At the heart of this site is a target phenylalanine that is gripped from two sides, by the second and third helices of the binder. The target is a terminase from Opitutaceae, possibly only one domain of the protein, and the binder is a minibinder of three helices.

Target sequence: MKKPRSDSKLKSLPQHQQETLRRWLLEENVSYEDARERVHMDFGVKVSKGAIQNFYATCRSLEERDHAREFAEAICASAEGDGANFEQATLRLVREKAFILARMEGAESINELATLAKVLGESAKLEIKKRELALNLEKFRQQVKSDIEKGLDALHAEIKGNAEALQLFERFKAAVMRSAGGDD

Starting binder sequence: MSKKYKKLIKKMKKLAEKISEKIDNPEPIKFLGKFVAGMTDEKDEEIVELFLELLKQILKNLNQ

Predicted structure:
């Protein structure tokens, strides 16, 4: 008999408890061990650390997919209506590229999406669609910026008052935030 | 991308993996590592070098 999958208990939690666990892991950077304890104490369910890790990975993957889908749908909506075959062909290429990039593969993905939005914006026929695309790109950039900030917070927590590391961290943070922020 | 830059990225990824094995929730730091590795439009090796040095300091703390 195969052992039960350790994440099945977490999937059986009421939806509001699953949402609370998601928030702890994705938004508050609660450690897997602390989340395990909270699930036991607050929800009455005893799970392994690996079950927490699997839950986090699933939530992260779904969130990245949902963000990618929202952006791709915005591009496809921008490609509706038509005058010229050239513009439609261009928008199809942008759509294909956006689907690939929307997996949140890093800073390169952000800059490539910005470049694609600029190409679309150079078409006069797409001026209204350019504004809609720019808004969706900004939403995506803010979401990535938030994830970068969570990473920086986690990195800072591991320094534990090491003065040399703190000075390096502040320089690193400033450089990363400049790159992530673009023209703020 | 220079050969030196590619080597720095490779060292960075190795250190991030070692740290990931020793901390309870490595996912935020792993995302940050992916972001740094994707900075092809920066052309500034300084960010990768700063991150490398931070990871070395953190790994030393974790090995205590």
């Amino acid at each position: 008999m195969k052992k039960p999958r350790s994440d099945s208990k977490l999937k059986s939690l009421p939806q509001h408890q699953q949402e609370t666990l998601r928030r702890w892991l994705l938004e508050e950077n609660v450690s897997y061990e602390d989340a395990r304890e909270r699930v036991h104490m607050d929800f009455g369910v005893k799970v392994s650390k690996g079950a927490i890790q699997n839950f986090y990975a699933t939530c992260r993957s779904l969130e990245e997919r949902d963000h990618a889908r929202e952006f791709a749908e915005a591009i496809c909506a921008s490609a509706e209506g038509d005058g010229a075959n050239f513009e439609q062909a261009t928008l199809r290429l942008v759509r294909e590229k956006a689907f690939i990039l929307a997996r949140m593969e890093g800073a390169e993905s952000i800059n490539e999406l910005a470049t694609l939005a600029k190409v679309l914006g150079e078409s006069a026929k797409l001026e209204i669609k350019k504004r809609e695309l720019a808004l969706n790109l900004e939403k995506f950039r803010q979401q990535v910026k938030s994830d970068i900030e969570k990473g920086l917070d986690a990195l800072h927590a591991e320094i534990k008052g090491n003065a040399e590391a703190l000075q390096l961290f502040e320089r690193f943070k400033a450089a990363v935030m400049r790159s992530a922020g673009g023209d703020d | 991308m220079s050969k030196k830059y590619k080597k720095l990225i490779k060292k960075m990824k190795k250190l991030a993996e070692k740290i990931s094995e020793k901390i309870d929730n490595p996912e935020p730091i792993k995302f940050l590592g992916k972001f740094v590795a994707g900075m092809t439009d920066e052309k500034d090796e300084e960010i990768v070098e700063l991150f490398l040095e931070l990871l070395k300091q953190i790994l030393k703390n974790l090995n205590q």

The phenylalanine is F172 of the target. In the starting design, L32 and V36 of binder helix 2 met it from one side, and I47, L50, F51 and L54 of helix 3 from the other. Around this greasy centre lay polar contacts. In the loop before helix 2, binder D24 paired with target K49 and hydrogen-bonded near S31 and Y32, while binder E46 paired with target R171. Neither the structures nor the outcomes below were measured: a prediction model computed the complexes, and the effect of each substitution was inferred from how it judged the interface. Whether any of these designs truly binds is unknown.

### Variant 1: L32→A and V36→I

Both substitutions fell on binder helix 2. L32 had rested against target G151, L152 and F172, and V36 against F172. The variant ranked lower than the starting design, which remained the best design so far. Its modelled pose was too uncertain to give new contacts. Alanine is much smaller than leucine, so a cavity beside F172 is a plausible cause, though the effect of V36→I cannot be separated.

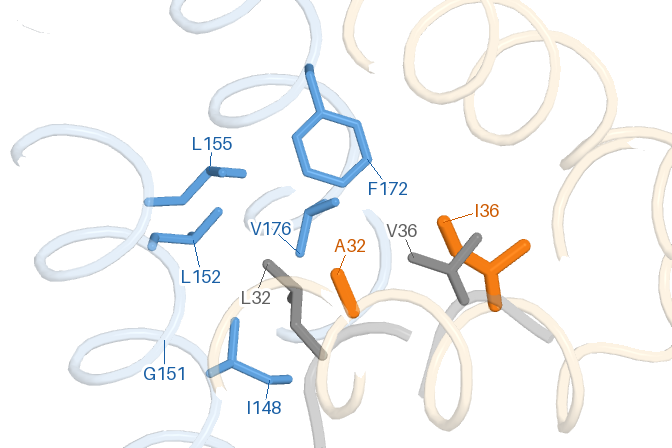
Close-up of L32→A and V36→I, with the old side chains in gray, the new ones in orange and target residues including G151, L152 and F172 in blue. In every panel, a dashed line is a polar contact in that particular model; the description keeps to bonds found in a majority of the models.

### Variant 2: F51→I

F51, on binder helix 3, had lain against target L155 and F172. Replacing it with isoleucine made the predicted binding weaker, and the substitution was dropped. No reliable contacts could be read for I51. As the only change, it carried the whole loss; probably the smaller, non-aromatic side chain filled the space beside F172 less well.

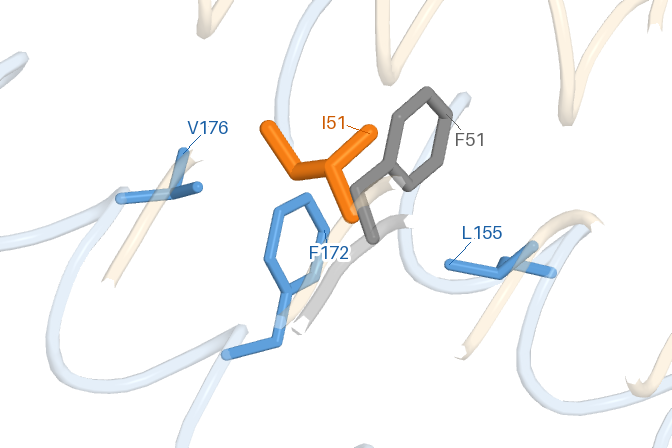
Close-up of F51→I, the variant laid onto the earlier design's pose, with target L155, F172 and V176.

### Variant 3: K6→R

K6, on binder helix 1, had no lasting contact with the target. Arginine in its place left the predicted binding essentially unchanged, and the best design so far was kept. R6 found no stable partner either, and elsewhere binder P26 lost its contact with target Y32. Exchanging one positive charge for another away from the interface would be expected to matter little.

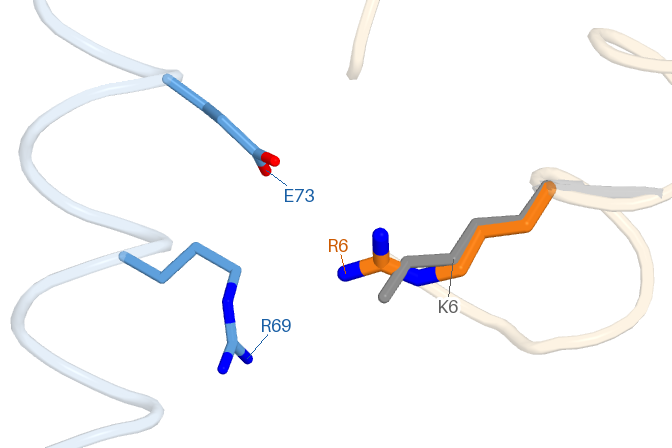
Close-up of K6→R, the old binder laid onto the new pose, with target R69 and E73.

### Variant 4: E27→L, P28→I, D41→E and E42→R

The first two substitutions lay at the start of binder helix 2, where E27 had touched target Y56 and P28 had touched A154. The other two lay in the loop between helices 2 and 3, where neither D41 nor E42 had a steady contact. Together they ranked lower, and none was carried forward. The model gave no dependable new contacts, so the loss cannot be assigned to any one of the four, nor do the contacts explain it.

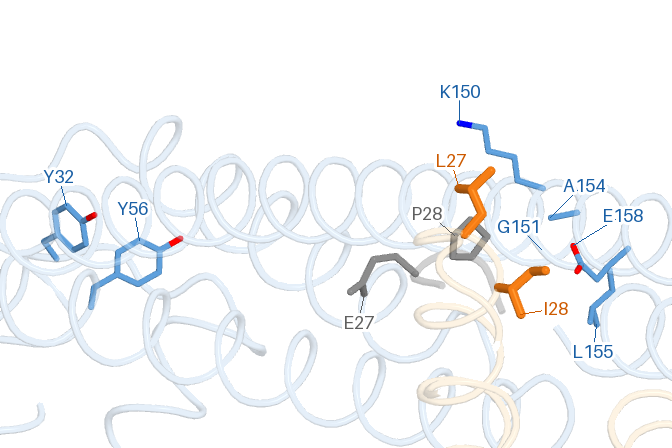
Close-up of E27→L and P28→I, with target residues including Y56, K150 and A154.

### Variant 5: I29→L, F35→L, G38→L and F51→V

Three of these positions were on binder helix 2. I29 had covered target A154 and L155, F35 had reached G106, A107, I148, V176 and A180, and G38 had only grazed A107 and E108. F51, on helix 3, had met L155 and F172. The modelled interaction became weaker, and the best design so far stood. The new side chains had no trustworthy placement. Losing two aromatic rings at once may have thinned the nonpolar contact, but the group hides each share.

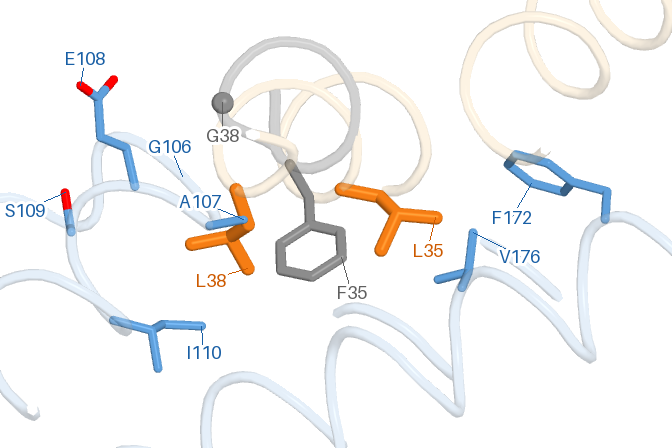
Close-up of F35→L and G38→L, the variant laid onto the earlier design's pose, with target residues including A107, E108 and V176.

### Variant 6: I29→A and K34→P

I29 had touched target A154 and L155, while K34, further along the same binder helix, had brushed E105 and G106. This pair ranked far lower, and both substitutions were discarded. The prediction was too unsure to show new contacts. Proline commonly disrupts the middle of a helix, which could account for a drop of this size, though the shrinkage at I29 may have contributed.

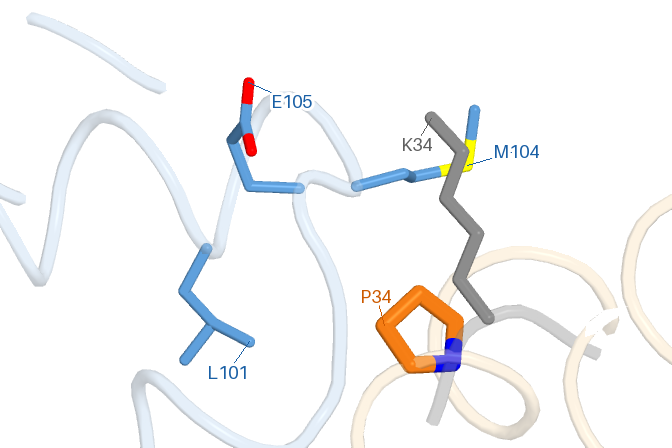
Close-up of K34→P, with target L101, M104 and E105.

### Variant 7: K34→S

Here K34, with its light contact to target E105 and G106, was changed alone, to serine. The variant ranked about level with the best design so far and did not replace it. S34 still brushed E105. On helix 3, binder L54 gained contact with target L155 and I159 but lost F172. The likely reason for the small effect is that the lysine had made no firm contact to lose.

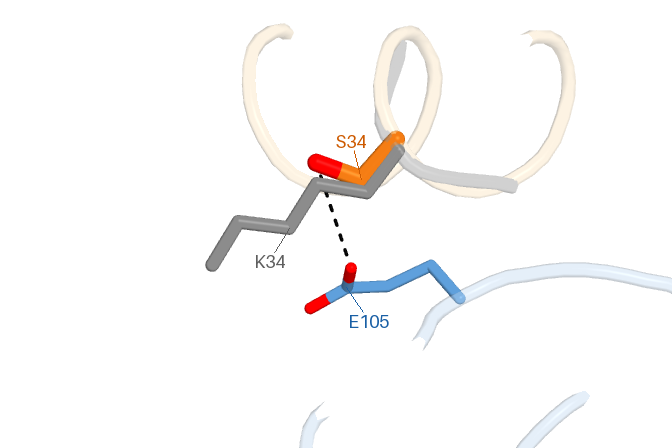
Close-up of K34→S, with target E105.

### Variant 8: N25→Y and E42→M

N25, in the loop before binder helix 2, had hydrogen-bonded to target Y32 and to the backbone of V30. E42, in the next loop, had touched nothing steadily. With both substituted, the predicted binding was weaker, and neither was kept. Y25 lost its hold on the target, M42 merely skimmed S179, and the whole pose shifted. Binder D24 lost its contacts with S31 and its hydrogen bond to the backbone of Y32. New contacts from P28 to K150, F35 to I100 and L54 to L155 did not compensate. Bulky tyrosine may have fitted poorly where the smaller asparagine had sat.

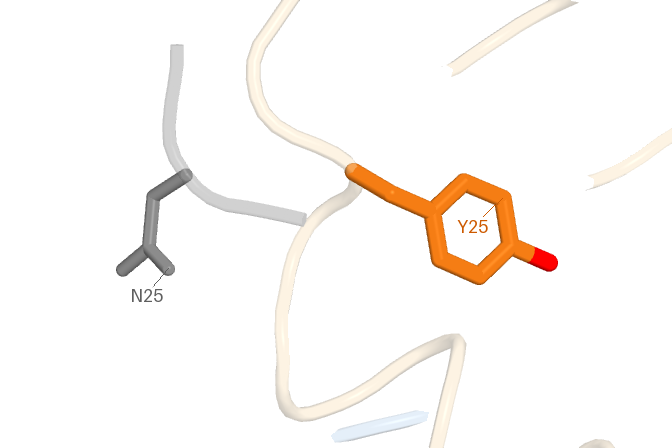
Close-up of N25→Y, the old binder laid onto the new pose, with no target residue close enough to be drawn.

### Variant 9: M39→L and L54→F

M39 had lightly touched target A107 and S179. L54, on binder helix 3, had been buried among A165, L168, F169 and F172. The double variant ranked lower, leaving the best design so far in place. Its new contacts could not be established. A rigid ring may have been too large for the pocket that held L54, although M39→L was not tested apart from it.

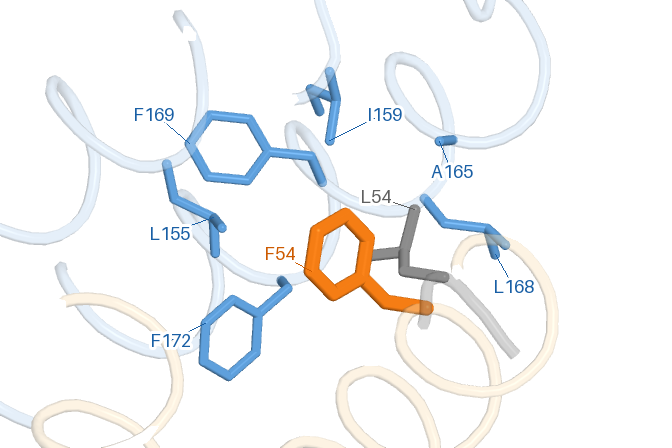
Close-up of L54→F, with target residues including A165, L168, F169 and F172.

### Variant 10: N25→L, F35→G, E42→K and L50→Q

N25 had bonded to target Y32 and the V30 backbone, F35 had filled the space between A107, I148 and V176, and L50 had covered R171 and F172. E42 had no steady contact. The combination made the modelled interaction weaker and was set aside. No new contacts could be trusted. The set removed nonpolar bulk at F35 and L50 and polar groups at N25, any of which might have been costly.

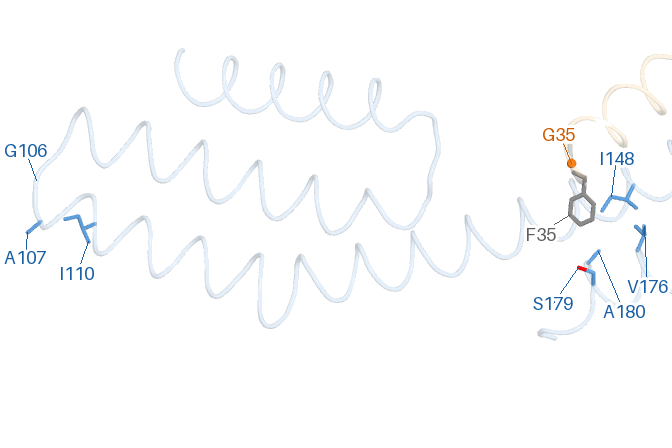
Close-up of F35→G, with target residues including A107, I148 and V176.

### Variant 11: F35→M

F35, which reached target G106, A107, I148, V176 and A180, was now changed alone. Methionine ranked about the same, so phenylalanine stayed. M35 kept I148 and V176 but not the others. Binder L32 exchanged F172 for L155, and N25 lost its hydrogen bond to the V30 backbone. Methionine is also long and nonpolar, which probably let it stand in for the ring.

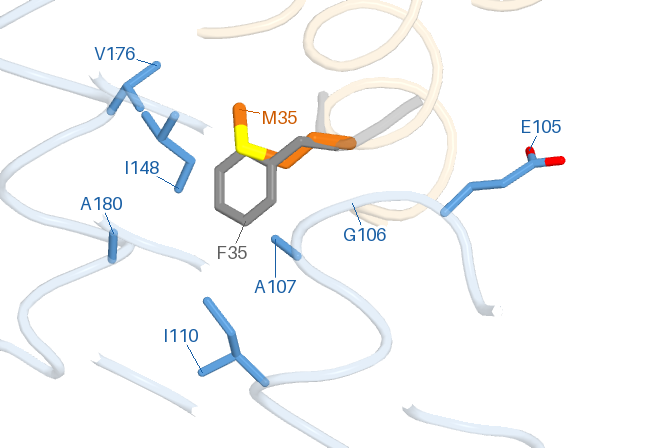
Close-up of F35→M, with target residues including A107, I148 and V176.

### Variant 12: K7→R, K10→E, F35→Y and Q57→F

K7 and K10, on binder helix 1, had no steady contact with the target. F35 had its nonpolar neighbours around I148 and V176, and Q57, on helix 3, had hydrogen-bonded to N162 and touched A165. The predicted binding was stronger, and all four substitutions were carried forward. Y35 lay against A107, I110, V144 and I148 and hydrogen-bonded to S179, while F57 covered N162 and A165. Binder E53 lost L168. Tyrosine's added hydroxyl and the new ring at 57 are both plausible sources of the gain, but neither was isolated.

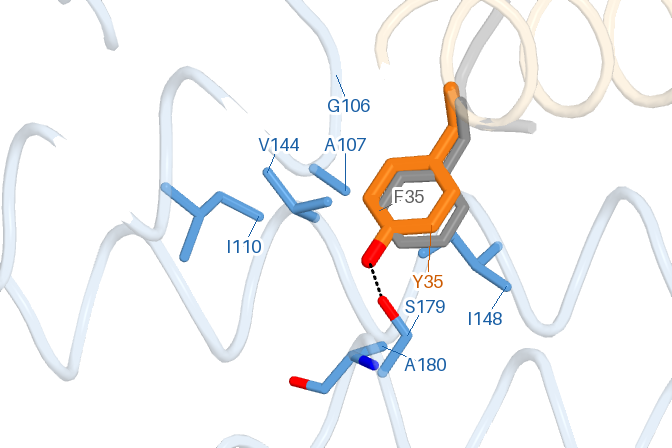
Close-up of F35→Y, with target residues including A107, I148 and S179.

### Variant 13: I47→T and N61→R

I47 had rested on target F172 and A175, and N61, near the end of binder helix 3, had only grazed E158. The pair ranked higher, and both joined the best design so far. T47 kept the same two neighbours. R61 formed a salt bridge with E158 and a hydrogen bond to its backbone, despite lying near the like-charged K160. Y35 gained V176, while T40 lost E108. The new charge pairing is the likelier source of the gain, though the two substitutions were not separated.

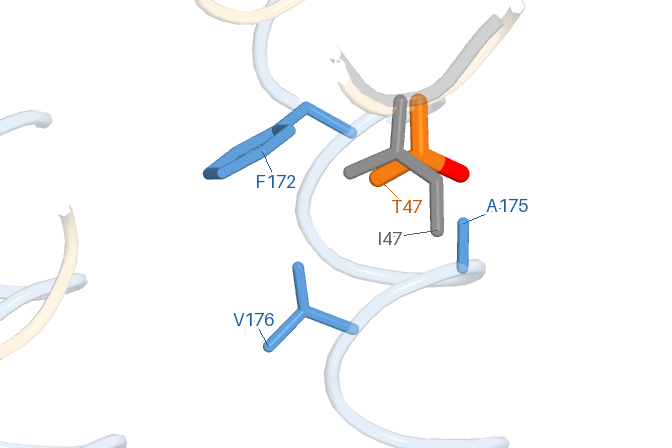
Close-up of I47→T, with target F172, A175 and V176.

### Variant 14: F31→K and L52→I

F31, on binder helix 2, had covered target R60, E64, D147 and I148. L52 had no steady contact. The variant ranked lower, and neither substitution was retained. K31 formed a salt bridge with D147 but lost the other neighbours, I52 still touched nothing, and Y35 gained A180. Binder D24 also lost S31 and its hydrogen bond to the Y32 backbone. One new charge pair probably did not repay the lost aromatic surface.

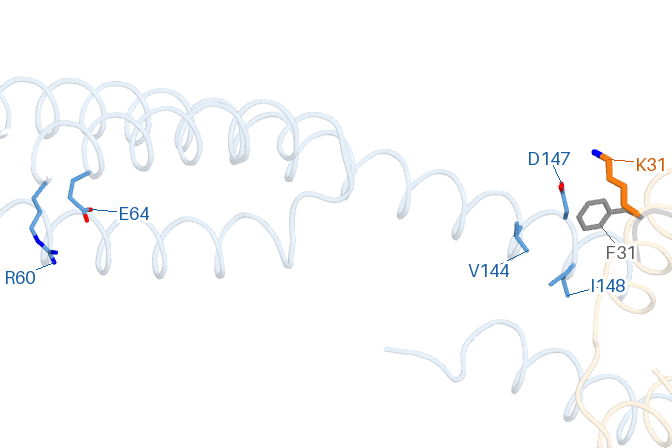
Close-up of F31→K, with target residues including R60, E64, D147 and I148.

### Variant 15: D24→Y and L32→I

D24 had held target K49 by a salt bridge and hydrogen-bonded to S31 and the backbone of Y32. L32 had met G151, L152 and F172. With both changed, the predicted binding was weaker, and the best design so far was unchanged. I32 kept its neighbours and added I148, but Y24 had no steady contact, and N25 and P26 both lost Y32. Losing the acid's charge opposite K49 is a likely cause, though L32→I was not tested alone.

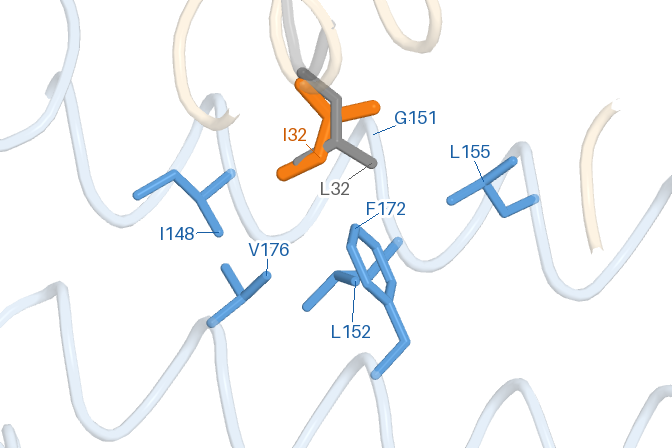
Close-up of L32→I, the old binder laid onto the new pose, with target residues including I148, G151, L152 and F172.

### Variant 16: D44→Y

D44, in the loop leading into binder helix 3, had no steady contact with the target. Tyrosine alone made the modelled interaction stronger and was carried forward. Y44 lay against target S179 and D184 and hydrogen-bonded to D184. Binder L50 gained L168, and Y35 lost V144. A large side chain able to hydrogen-bond, in place of a small acid, probably turned an idle position into a contact.

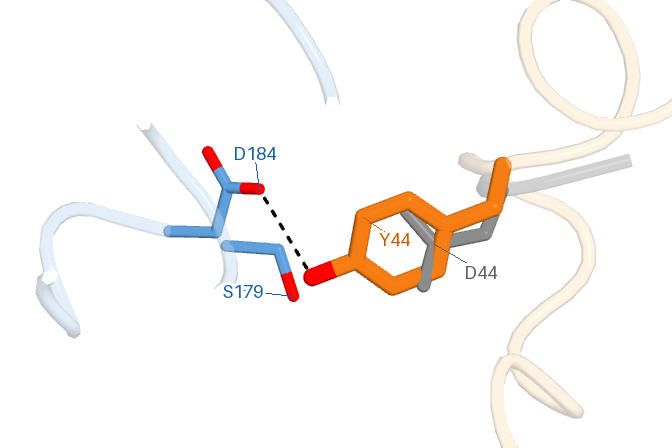
Close-up of D44→Y, with target S179 and D184.

### The final design and what the target favors

The overall best was this last variant, which combined K7→R, K10→E, F35→Y, I47→T, D44→Y, Q57→F and N61→R and ranked far higher than the starting design.

Final binder sequence: MSKKYKRLIEKMKKLAEKISEKIDNPEPIKFLGKYVAGMTDEKYEETVELFLELLKFILKRLNQ

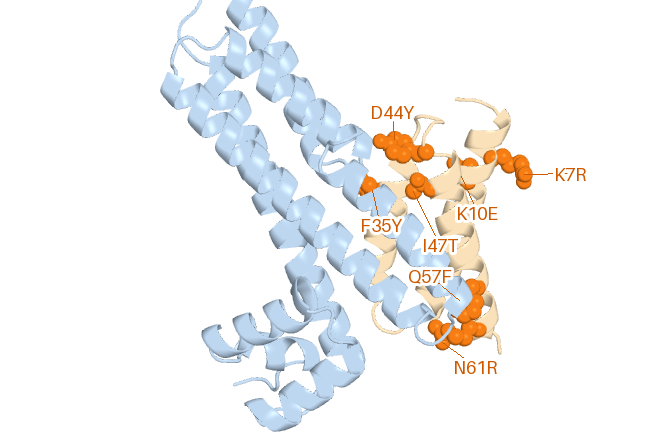
The whole final complex, with the target in pale blue, the binder in pale orange and the side chains that differ from the start as orange spheres.

The predictions favor a nonpolar core around target F172. F51 is its best-supported position: isoleucine alone weakened the predicted binding, and valine appeared in a losing group, so an aromatic is the safer choice. Leucines at 32, 50 and 54 also line this core, but their replacements were always tested in company, so the advice to keep them is tentative. Position 47 is less strict, since threonine kept the same contacts.

Beside the core, position 35 calls for a long or aromatic side chain. Methionine matched phenylalanine, and tyrosine, which adds a hydrogen bond to target S179, belonged to a winning group. Leucine and glycine appeared only in losing ones. An aromatic at 31 seems preferable to lysine, again with some doubt.

At the rim, polar and charged groups suit their partners. The predictions favor an acid at 24 near target K49 and Y32, asparagine at 25 beside Y32, and probably arginine at 61 facing E158. Tyrosine at 44, reaching S179 and D184, has the clearest support because it was tested alone. Phenylalanine at 57 is promising but unproven by itself.

What to avoid follows from the same evidence: shrinking side chains that face F172, placing bulky residues at 24 or 25, and putting proline within helix 2. Position 34 tolerated serine, and K6→R on helix 1 changed little, so such weakly engaged positions offer less to gain unless, as at 44, a new side chain can reach the target.